A phenylalanine on a strand of the target, a macro domain-containing protein from Ketobacter sp., offers an aromatic surface between an acidic loop and a helix bearing aspartates. A 64-residue minibinder lies across this site, mainly through its fifth and sixth strands. All structures and binding effects here come from computation, not experiment.

Target sequence: MLQIKVVHGDMLDQRVDALIYSTNAHLNLSGGVGKSLIERFGGKIQERLIQSARDQVIGKIEPGFVINCRTEAMPWRLLIHTVATDDMYYTDPEIVRSVLADALDICDQTYGVSVIATSALGCGYGDLTHQHFAKILASVVSEYRDTDLTELRVVCNSIDYVYELKSVLG

Starting binder: RVRIRPRAPDPVKVSARREGDRYEITITLDGRTLRVSSASNIVQQRVTARDGRRLYVFLILQDE

Here is the predicted structure of the unmutated complex.
């Protein structure tokens, strides 16, 4: 059974099999988790993200797309970029639900992946509240009953957001 | 044989087969057909139906 945990900490310090985080449709790793990835691992990750998108997406990158980036020389088996918000800082909850479900499907179908960390998709640059994200997350996770996935960890850099998520998730 | 998950949204039709180290994918909507040869087992596209709906096609392809 896939269990949800809420953690106060840094996404890149998580000892997990997969990371799920949000970028915009331009795929620029200029803020948030994306910037931290560049700072820690260098600029080649930007090139790998763009090439992975070319390999996986037909046409223009838009909100709702999910890109599995190659993770060479990184501690995670999967690094999953979700395009959860548009450039206008509006977040469609159905897009967040869709990218989260698609990211978890990639994880579920990848050998050796059982523990996953995610940021609160659509809550940084978007206008989705952490409580609304938690409701979406609980709903999506409830569909993973016969799975090798064991833990989905929501990682927040603010204790206030941890409390908001836990007010829904327990 | 190739398994496709998740299912494409109605009315999009998708089929795929493995050809060597590539997947040969056919995506059909409103009588139009797109054929894609992909080295990746993940393929996705935004398509627009004749009635104006914007549909997301997200495929994970696996050999069975």
């Amino acid at each position: 059974m896939l269990q949800i945990k809420v953690v106060h900490g840094d996404m890149l310090d998580q000892r997990v099999d997969a990371l799920i985080y949000s970028t915009n449709a331009h795929l620029n790793l200029s803020g948030g988790v994306g910037k931290s990835l560049i700072e820690r691992f260098g600029g080649k990750i930007q090139e790998r993200l763009i090439q992975s998108a070319r390999d996986q997406v037909i046409g223009k990158i838009e909100p709702g797309f999910v890109i599995n980036c190659r993770t060479e020389a990184m501690p995670w088996r999967l690094l999953i970029h979700t395009v959860a918000t548009d450039d206008m800082y509006y977040t469609d909850p159905e897009i967040v639900r869709s990218v989260l479900a698609d990211a978890l499907d990639i994880c579920d179908q990848t050998y050796g992946v059982s523990v996953i960390a995610t940021s609160a998709l659509g809550c940084g640059y978007g206008d989705l509240t952490h409580q609304h994200f938690a409701k979406i997350l609980a709903s999506v996770v409830s569909e993973y009953r016969d799975t090798d996935l064991t833990e989905l960890r929501v990682v927040c850099n603010s204790i206030d957001y941890v409390y908001e998520l836990k007010s829904v998730l327990g | 044989r190739v398994r496709i998950r998740p299912r494409a949204p109605d009315p999009v039709k998708v089929s795929a087969r493995r050809e060597g180290d590539r997947y040969e994918i056919t995506i059909t909507l409103d009588g139009r057909t797109l054929r894609v040869s992909s080295a990746s087992n993940i393929v996705q596209q935004r398509v627009t139906a004749r009635d104006g709906r914007r549909l997301y096609v997200f495929l994970i392809l696996q050999d069975e």

Every change is to the binder, and each variant is built on and compared with the current lead, initially the starting binder.

## Variant 1

Ser40Ala/Gln45Leu/Tyr56His/Gln62Arg alters residues touching target Asp55, Ile58, Phe65 and Gln109, respectively; the tyrosine also reaches target Ile95 and the Pro63 backbone. Predicted binding is stronger, and this becomes the current lead. His56 retains only the contact with target Phe65, while Arg62 hydrogen-bonds to target Gln109. Leucine may suit the nonpolar target Ile58 better than glutamine, though no change is tested alone.

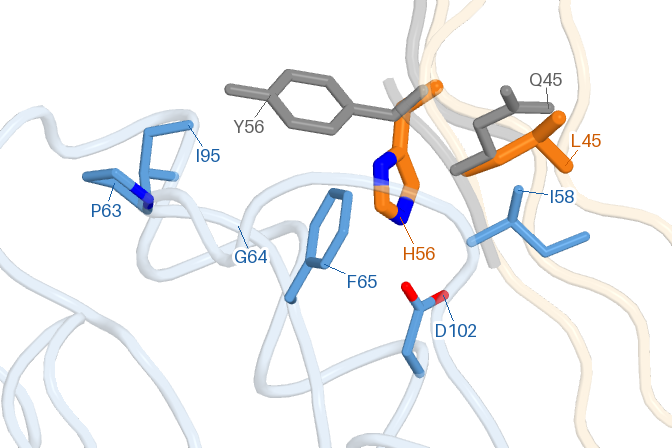
Tyr56His and Gln45Leu near target Phe65 and Ile58, with old side chains gray, new ones orange and target residues blue. Each close-up shows one of several predicted models, with close polar atoms joined by dashes; a bond that most other predictions lack is treated as absent in the text.

## Variant 2

Arg54Phe/Phe58Leu/Arg62Trp replaces a salt bridge to target Glu62, a ring against target Asp102 and Ile106, and a hydrogen bond to target Gln109. Predicted binding is much weaker. Phe54 finds no steady partner, Leu58 misses target Ile106, and Trp62 packs without the hydrogen bond. Polar and nonpolar losses probably add up.

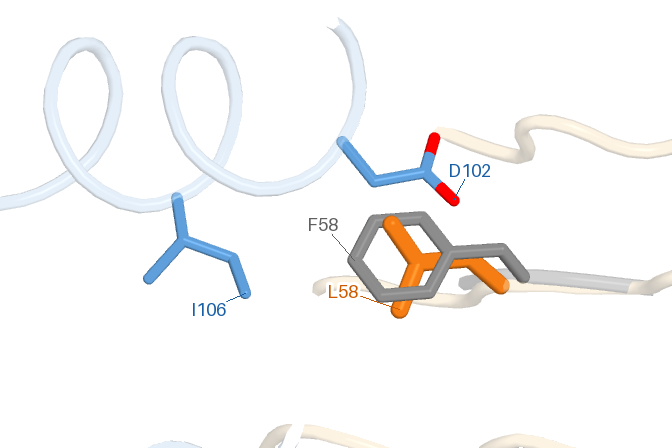
Phe58Leu beside target Asp102 and Ile106.

## Variant 3

In the current lead, binder Arg7 pairs with target Asp102 and Asp105, while binder Ala40, Ile42 and His56 touch target Asp55, Gln56/Ile106 and Phe65, respectively. With Arg7Trp/Ala40Arg/Ile42Lys/His56Trp, predicted binding is far weaker. No reliable arrangement emerges, perhaps because a charge leaves the aspartates while another arrives beside nonpolar target Ile106.

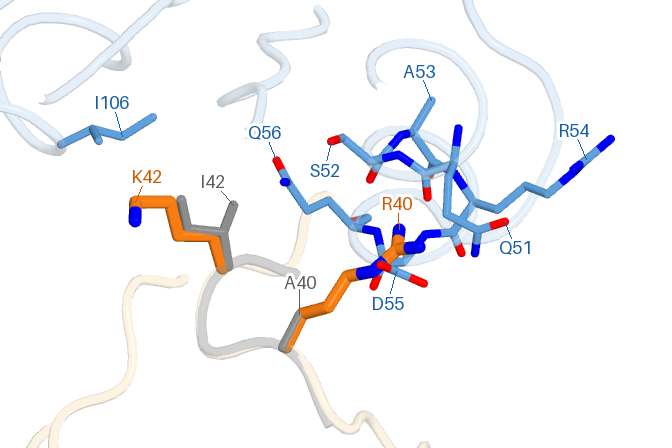
Ile42Lys and Ala40Arg laid onto the earlier pose, near target Asp55, Gln56 and Ile106.

## Variant 4

Arg7Leu/Arg46Lys/Phe58Tyr changes the arginine facing the target aspartates, the arginine bonded to target Glu62 and the Pro63 backbone, and the ring on target Ile106. Predicted binding weakens sharply. Tyr58 preserves the ring's contacts, but Leu7 disengages and Lys46 merely rests against target Glu62 and Phe65. The lost polar bonds are the likely cost; lysine keeps the charge without reproducing arginine's geometry.

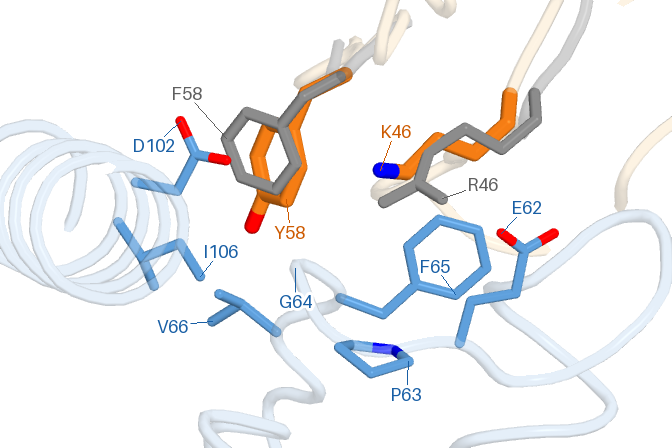
Arg46Lys and Phe58Tyr with target Glu62, Phe65, Asp102 and Ile106.

## Variant 5

Arg5Met/Arg7Ile/Ile42Phe/Arg62Asn replaces arginines paired with target Asp102, Asp105 and Asp108, an isoleucine on target Gln56 and Ile106, and the arginine at target Gln109. The result is much weaker predicted binding. Phe42 adds target Val66, but Met5 and Ile7 form no salt bridges and Asn62 only grazes target Gln109. Extra packing apparently cannot make up for these losses.

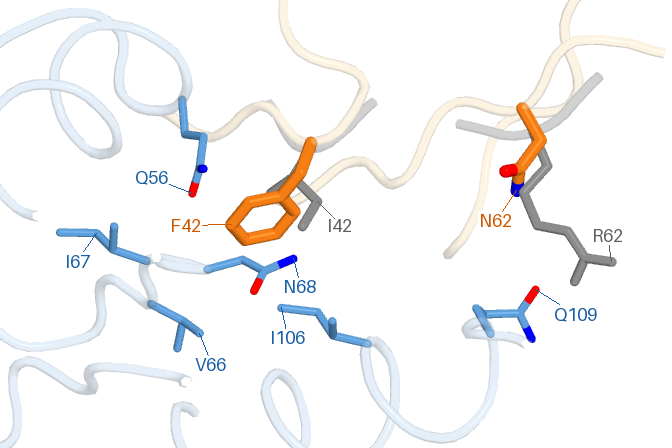
Ile42Phe and Arg62Asn near target Val66, Ile106 and Gln109.

## Variant 6

Binder Gln44 pairs its backbone with target Gln56 and Ile58 and hydrogen-bonds to the target Val66 backbone. Gln44Tyr/Arg46Leu/Ile60Tyr/Arg62Leu changes it along with the partners of target Glu62, Ile106 and Gln109. Predicted binding is far weaker, and the binder cannot be placed with confidence. Tyrosine may crowd the backbone pairing, and neither leucine can supply arginine's polar bonds.

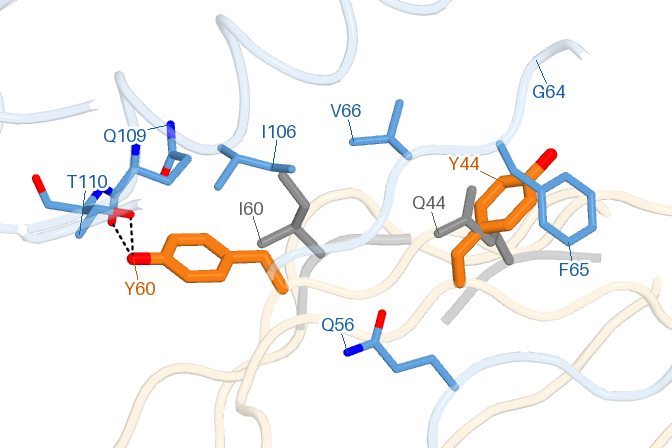
Gln44Tyr and Ile60Tyr near target Phe65, Val66, Ile106 and Gln109.

## Variant 7

Val36Trp/Ile42Leu/His56Gln/Ile60Asn alters residues lying against target Ile58, Gln56/Ile106, Phe65 and Asp105/Ile106/Gln109, respectively. Predicted binding is weaker. Trp36 and Leu42 keep their partners, and the new glutamine adds a hydrogen bond to the target Gly64 backbone. Asn60 bonds to target Asp105 but gives up the isoleucine's packing, plausibly a poor exchange beside a nonpolar patch.

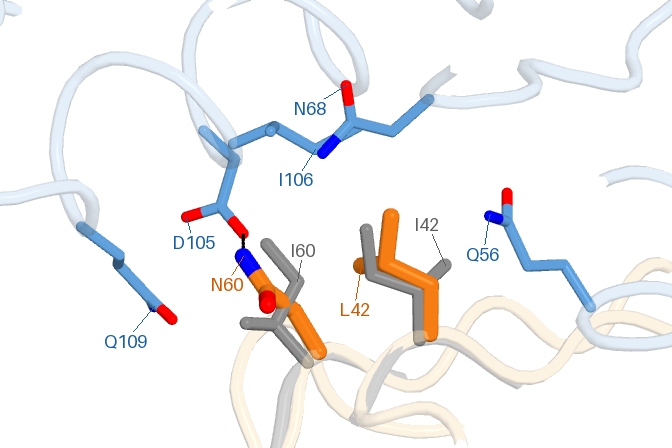
Ile42Leu and Ile60Asn around target Asp105, Ile106 and Gln109.

## Variant 8

Leu45Met/Arg46His/Arg54His changes the leucine on target Ile58 and the arginines that form salt bridges with target Glu62. Predicted binding is about the same, so the current lead stays. Met45 keeps its contact, the new histidines hydrogen-bond to target Glu62, and binder His56 gains a bond to target Asp102. Hydrogen bonding seems able to stand in for charge pairing here.

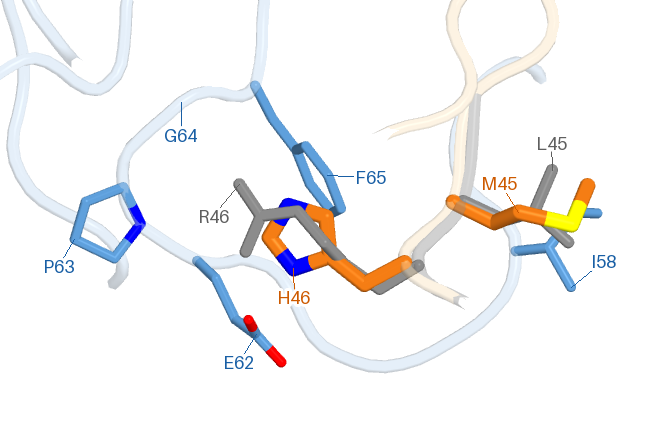
Arg46His and Leu45Met with target Ile58, Glu62 and Phe65.

## Variant 9

Val36Ile/Ile42Phe/Gln44His/Arg54Glu affects the residues on target Ile58 and Ile106, the backbone-pairing glutamine and a salt bridge to target Glu62. Much weaker binding is predicted, with no dependable placement. Glu54 could repel target Glu62, and His44 may fit poorly where glutamine meets the target backbone.

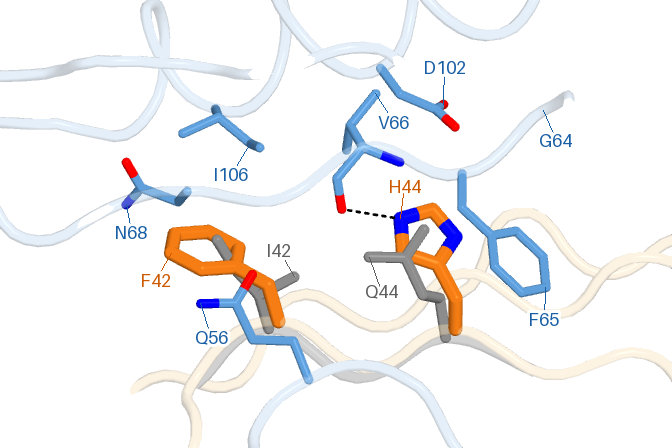
Gln44His and Ile42Phe near target Gln56, Phe65, Val66 and Ile106.

## Variant 10

Pro6Val/Thr33Glu/Leu34Val/Leu59Ile changes strand residues that have no steady target contact in the current lead. Predicted binding is stronger, and the variant takes over as current lead. The replacements also stay off the target, so contacts do not explain the gain. Valine and isoleucine favor strands and may steady the binder's sheet.

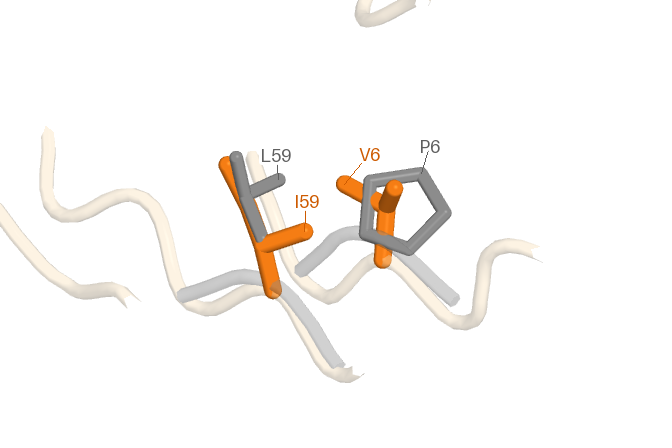
Pro6Val and Leu59Ile, with no target residue close enough to draw.

## Variant 11

Binder Arg7 now touches target Ala101, pairs with target Asp102, Asp105 and Glu143, and hydrogen-bonds to target Tyr144. Arg7Asn/Ser38Asp/Phe58Glu replaces it, a serine grazing target Asp55, and the ring on target Asp102 and Ile106. Predicted binding becomes far weaker, leaving the binder's position uncertain. Removing a positive charge and adding negative ones probably conflicts with this acidic surface.

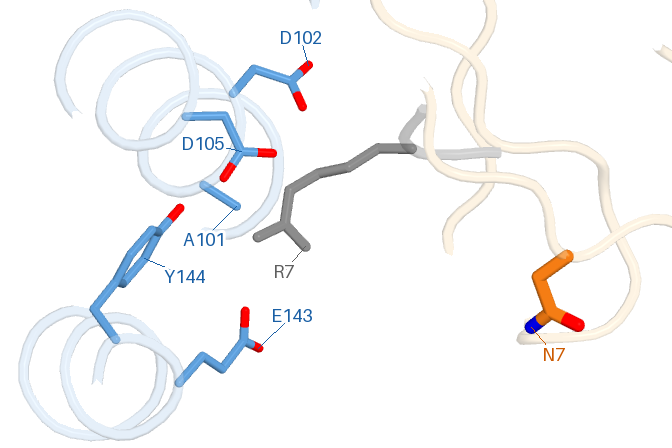
Arg7Asn laid onto the earlier pose, among target Asp102, Asp105, Glu143 and Tyr144.

## Variant 12

Arg7Ile/Ala40Pro/Ile42Ala/Ile60Glu changes the same arginine, the loop residue on target Asp55 and the isoleucines against target Ile106. Again, predicted binding is much weaker, and no trustworthy complex results. The variant likely sacrifices both charge pairing and nonpolar cover, while bringing a glutamate toward target Asp105.

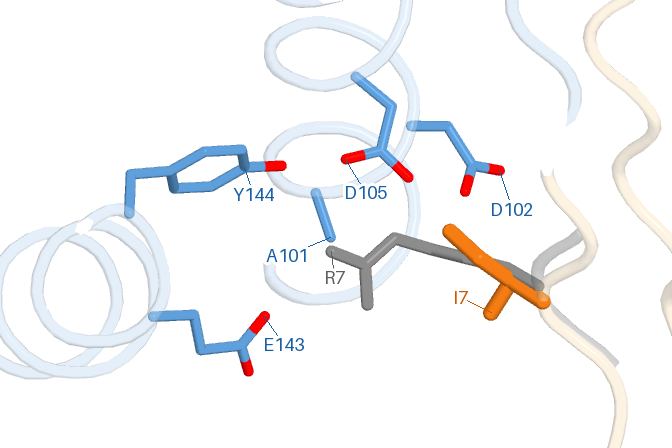
Arg7Ile laid onto the earlier pose, facing target Asp102, Asp105 and Glu143.

## Variant 13

Ile42Val/Arg46Leu/Arg62Glu/Glu64Arg alters the partners of target Ile106, Glu62 and Gln109, plus a terminal residue with no steady contact. Predicted binding weakens greatly. Val42 falls short of target Ile106, Leu46 packs without polar bonds, the new glutamate scarcely meets target Gln109, and Arg64 remains unengaged. Shorter side chains appear to loosen several parts of the interface.

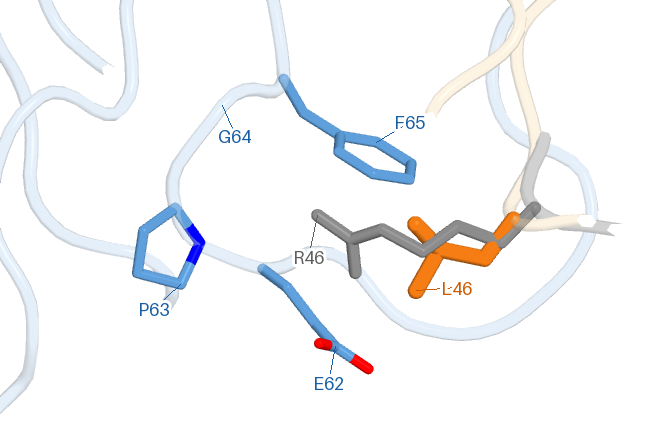
Arg46Leu beside target Glu62, Pro63 and Phe65.

## Variant 14

Arg7His/Leu45Phe/Arg54Asp/Phe58Met replaces arginines facing the target aspartates and Glu62, a leucine now only brushing target Ile58 and Phe65, and the ring on target Ile106. Weaker binding is predicted. His7 hydrogen-bonds to target Asp102 and Asp105 but misses Glu143 and Tyr144, and Asp54 disengages. Phe45 lies against target Ile58, and Met58 keeps the ring's partners. These retained interactions may limit the loss.

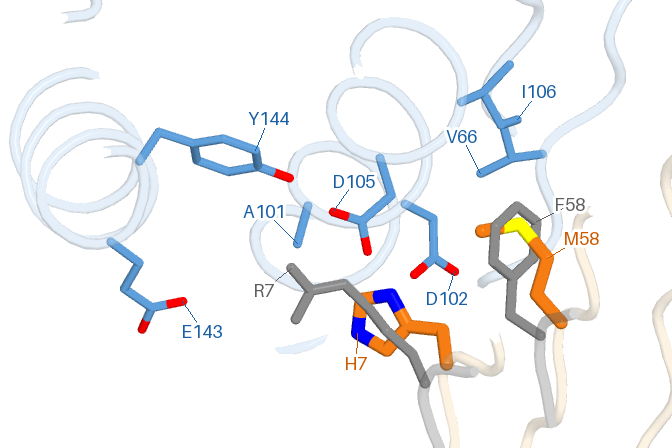
Arg7His and Phe58Met with target Asp102, Asp105 and Ile106.

## Variant 15

Ala40Thr/Arg46Ile/Phe58Lys/Arg62Phe changes residues contacting target Asp55, Glu62, Asp102/Ile106 and Gln109, respectively. Predicted binding is far weaker. Thr40 bonds to the target Asp55 backbone, and Lys58 bonds to target Gly64, Ser98 and Asp102 but leaves Ile106. Ile46 and Phe62 only pack, and binder Ile60 loses contacts. The new polar bonds seemingly do not repay the lost packing and Arg46 interactions.

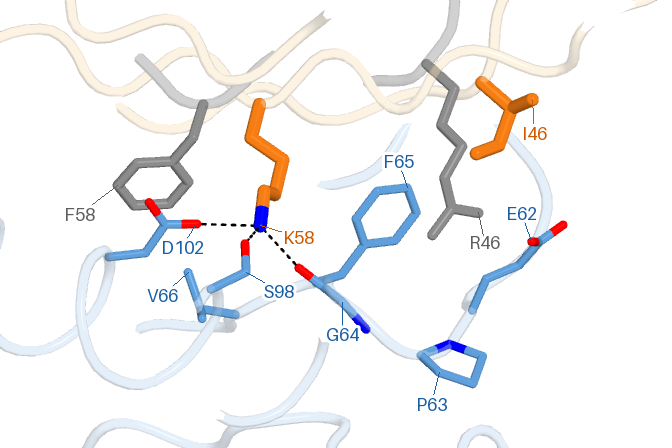
Phe58Lys and Arg46Ile near target Glu62, Phe65, Ser98 and Asp102.

## Variant 16

Ile4Leu/Arg5Lys/Asn41Asp changes two residues without steady contacts and an arginine that pairs with target Asp105 and touches Gln109. Predicted binding is stronger, making this the current lead. Leu4 stays off the target, and Lys5 rests on target Asp105 and Gln109 without the salt bridge. Asp41 forms a salt bridge with target Arg70, a plausible but unisolated source of the gain.

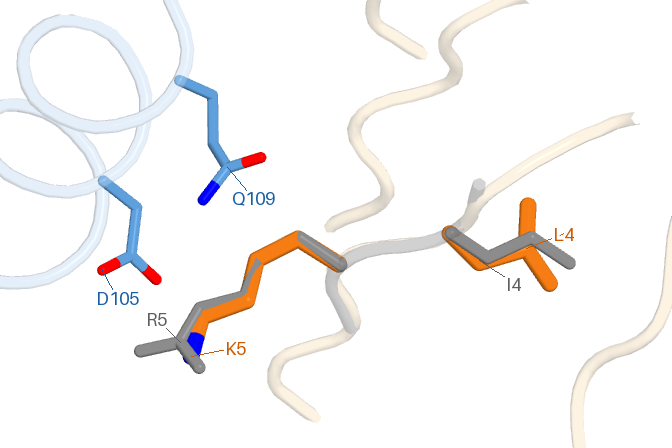
Arg5Lys and Ile4Leu near target Asp105 and Gln109.

## Variant 17

Arg3Leu/Lys5Leu/Ala40Tyr/Arg62Glu replaces the alanine on target Asp55 and basic residues around target Gln109. Both arginines hydrogen-bond there, and Arg62 also bonds to target Thr110, despite lying near the like-charged target Arg70. Predicted binding is weaker. Leu5 keeps its packing and Tyr40 bonds to target Asp55, but Leu3 disengages and the glutamate makes only glancing contact. The lost hydrogen bonds probably outweigh any relief of repulsion.

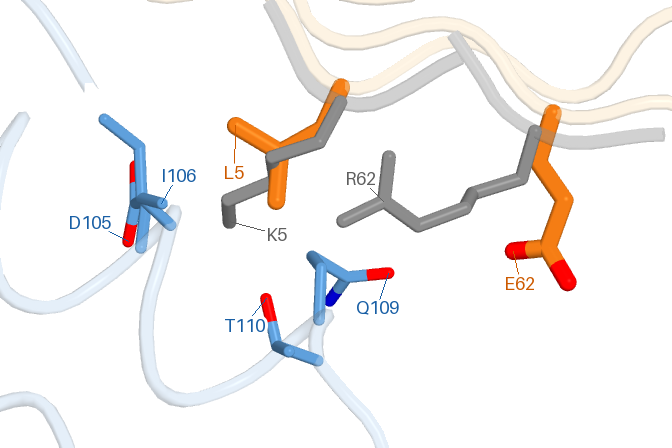
Lys5Leu and Arg62Glu around target Asp105, Gln109 and Thr110.

## Variant 18

Arg7Ile/Ile42Glu/Leu45Ile/Arg62Phe changes the partners of target Asp105/Glu143, Gln56/Ile106, Ile58 and Gln109/Thr110, respectively. Binding is predicted to be much weaker, and the model settles on no convincing arrangement. Losing the arginines' polar bonds while placing a charge against target Ile106 is a likely explanation.

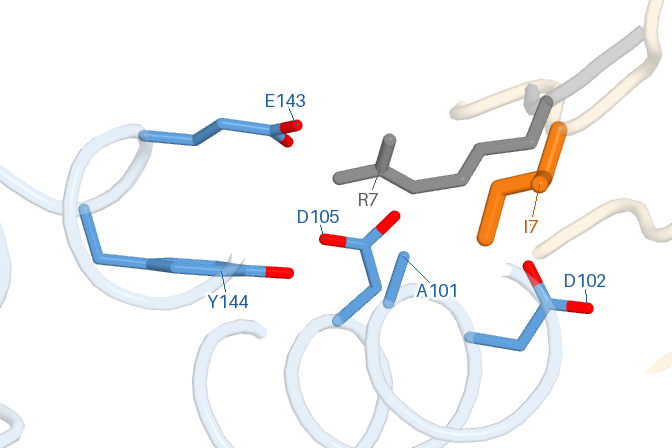
Arg7Ile laid onto the earlier pose, near target Asp105, Glu143 and Tyr144.

## What the predictions favor

The best design is variant 16, which also carries the changes of variants 1 and 10. Its interface is modelled confidently, and its predicted binding is far stronger than the starting binder's.

Final binder: RVRLKVRAPDPVKVSARREGDRYEITITLDGREVRVSSAADIVQLRVTARDGRRLHVFIILRDE

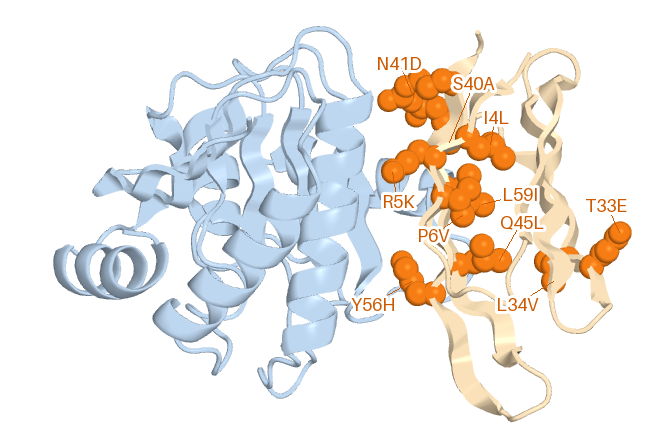
The final complex, with the target pale blue, the binder pale orange and side chains differing from the start as orange spheres.

Because changes come in groups, preferences at single positions are inferences. At the center, the predictions favor binder Gln44 against the target backbone, with nonpolar Ile42, Phe58 and Ile60 covering target Ile106. Binder Leu45 and Val36 suit target Ile58, and His56 lies against target Phe65.

Around this core, they favor binder Arg7 reaching target Asp105, Glu143 and Tyr144; every variant replacing it has weaker predicted binding. Target Glu62 appears to want hydrogen-bond donors at binder positions 46 and 54, either arginine or histidine. Binder Arg3 and Arg62 suit the helix end at target Gln109, and Asp41 complements target Arg70.

The predictions disfavor charged or smaller residues over target Ile106, rings at binder position 44, and acidic or purely nonpolar replacements for the arginines facing the target's acidic patches.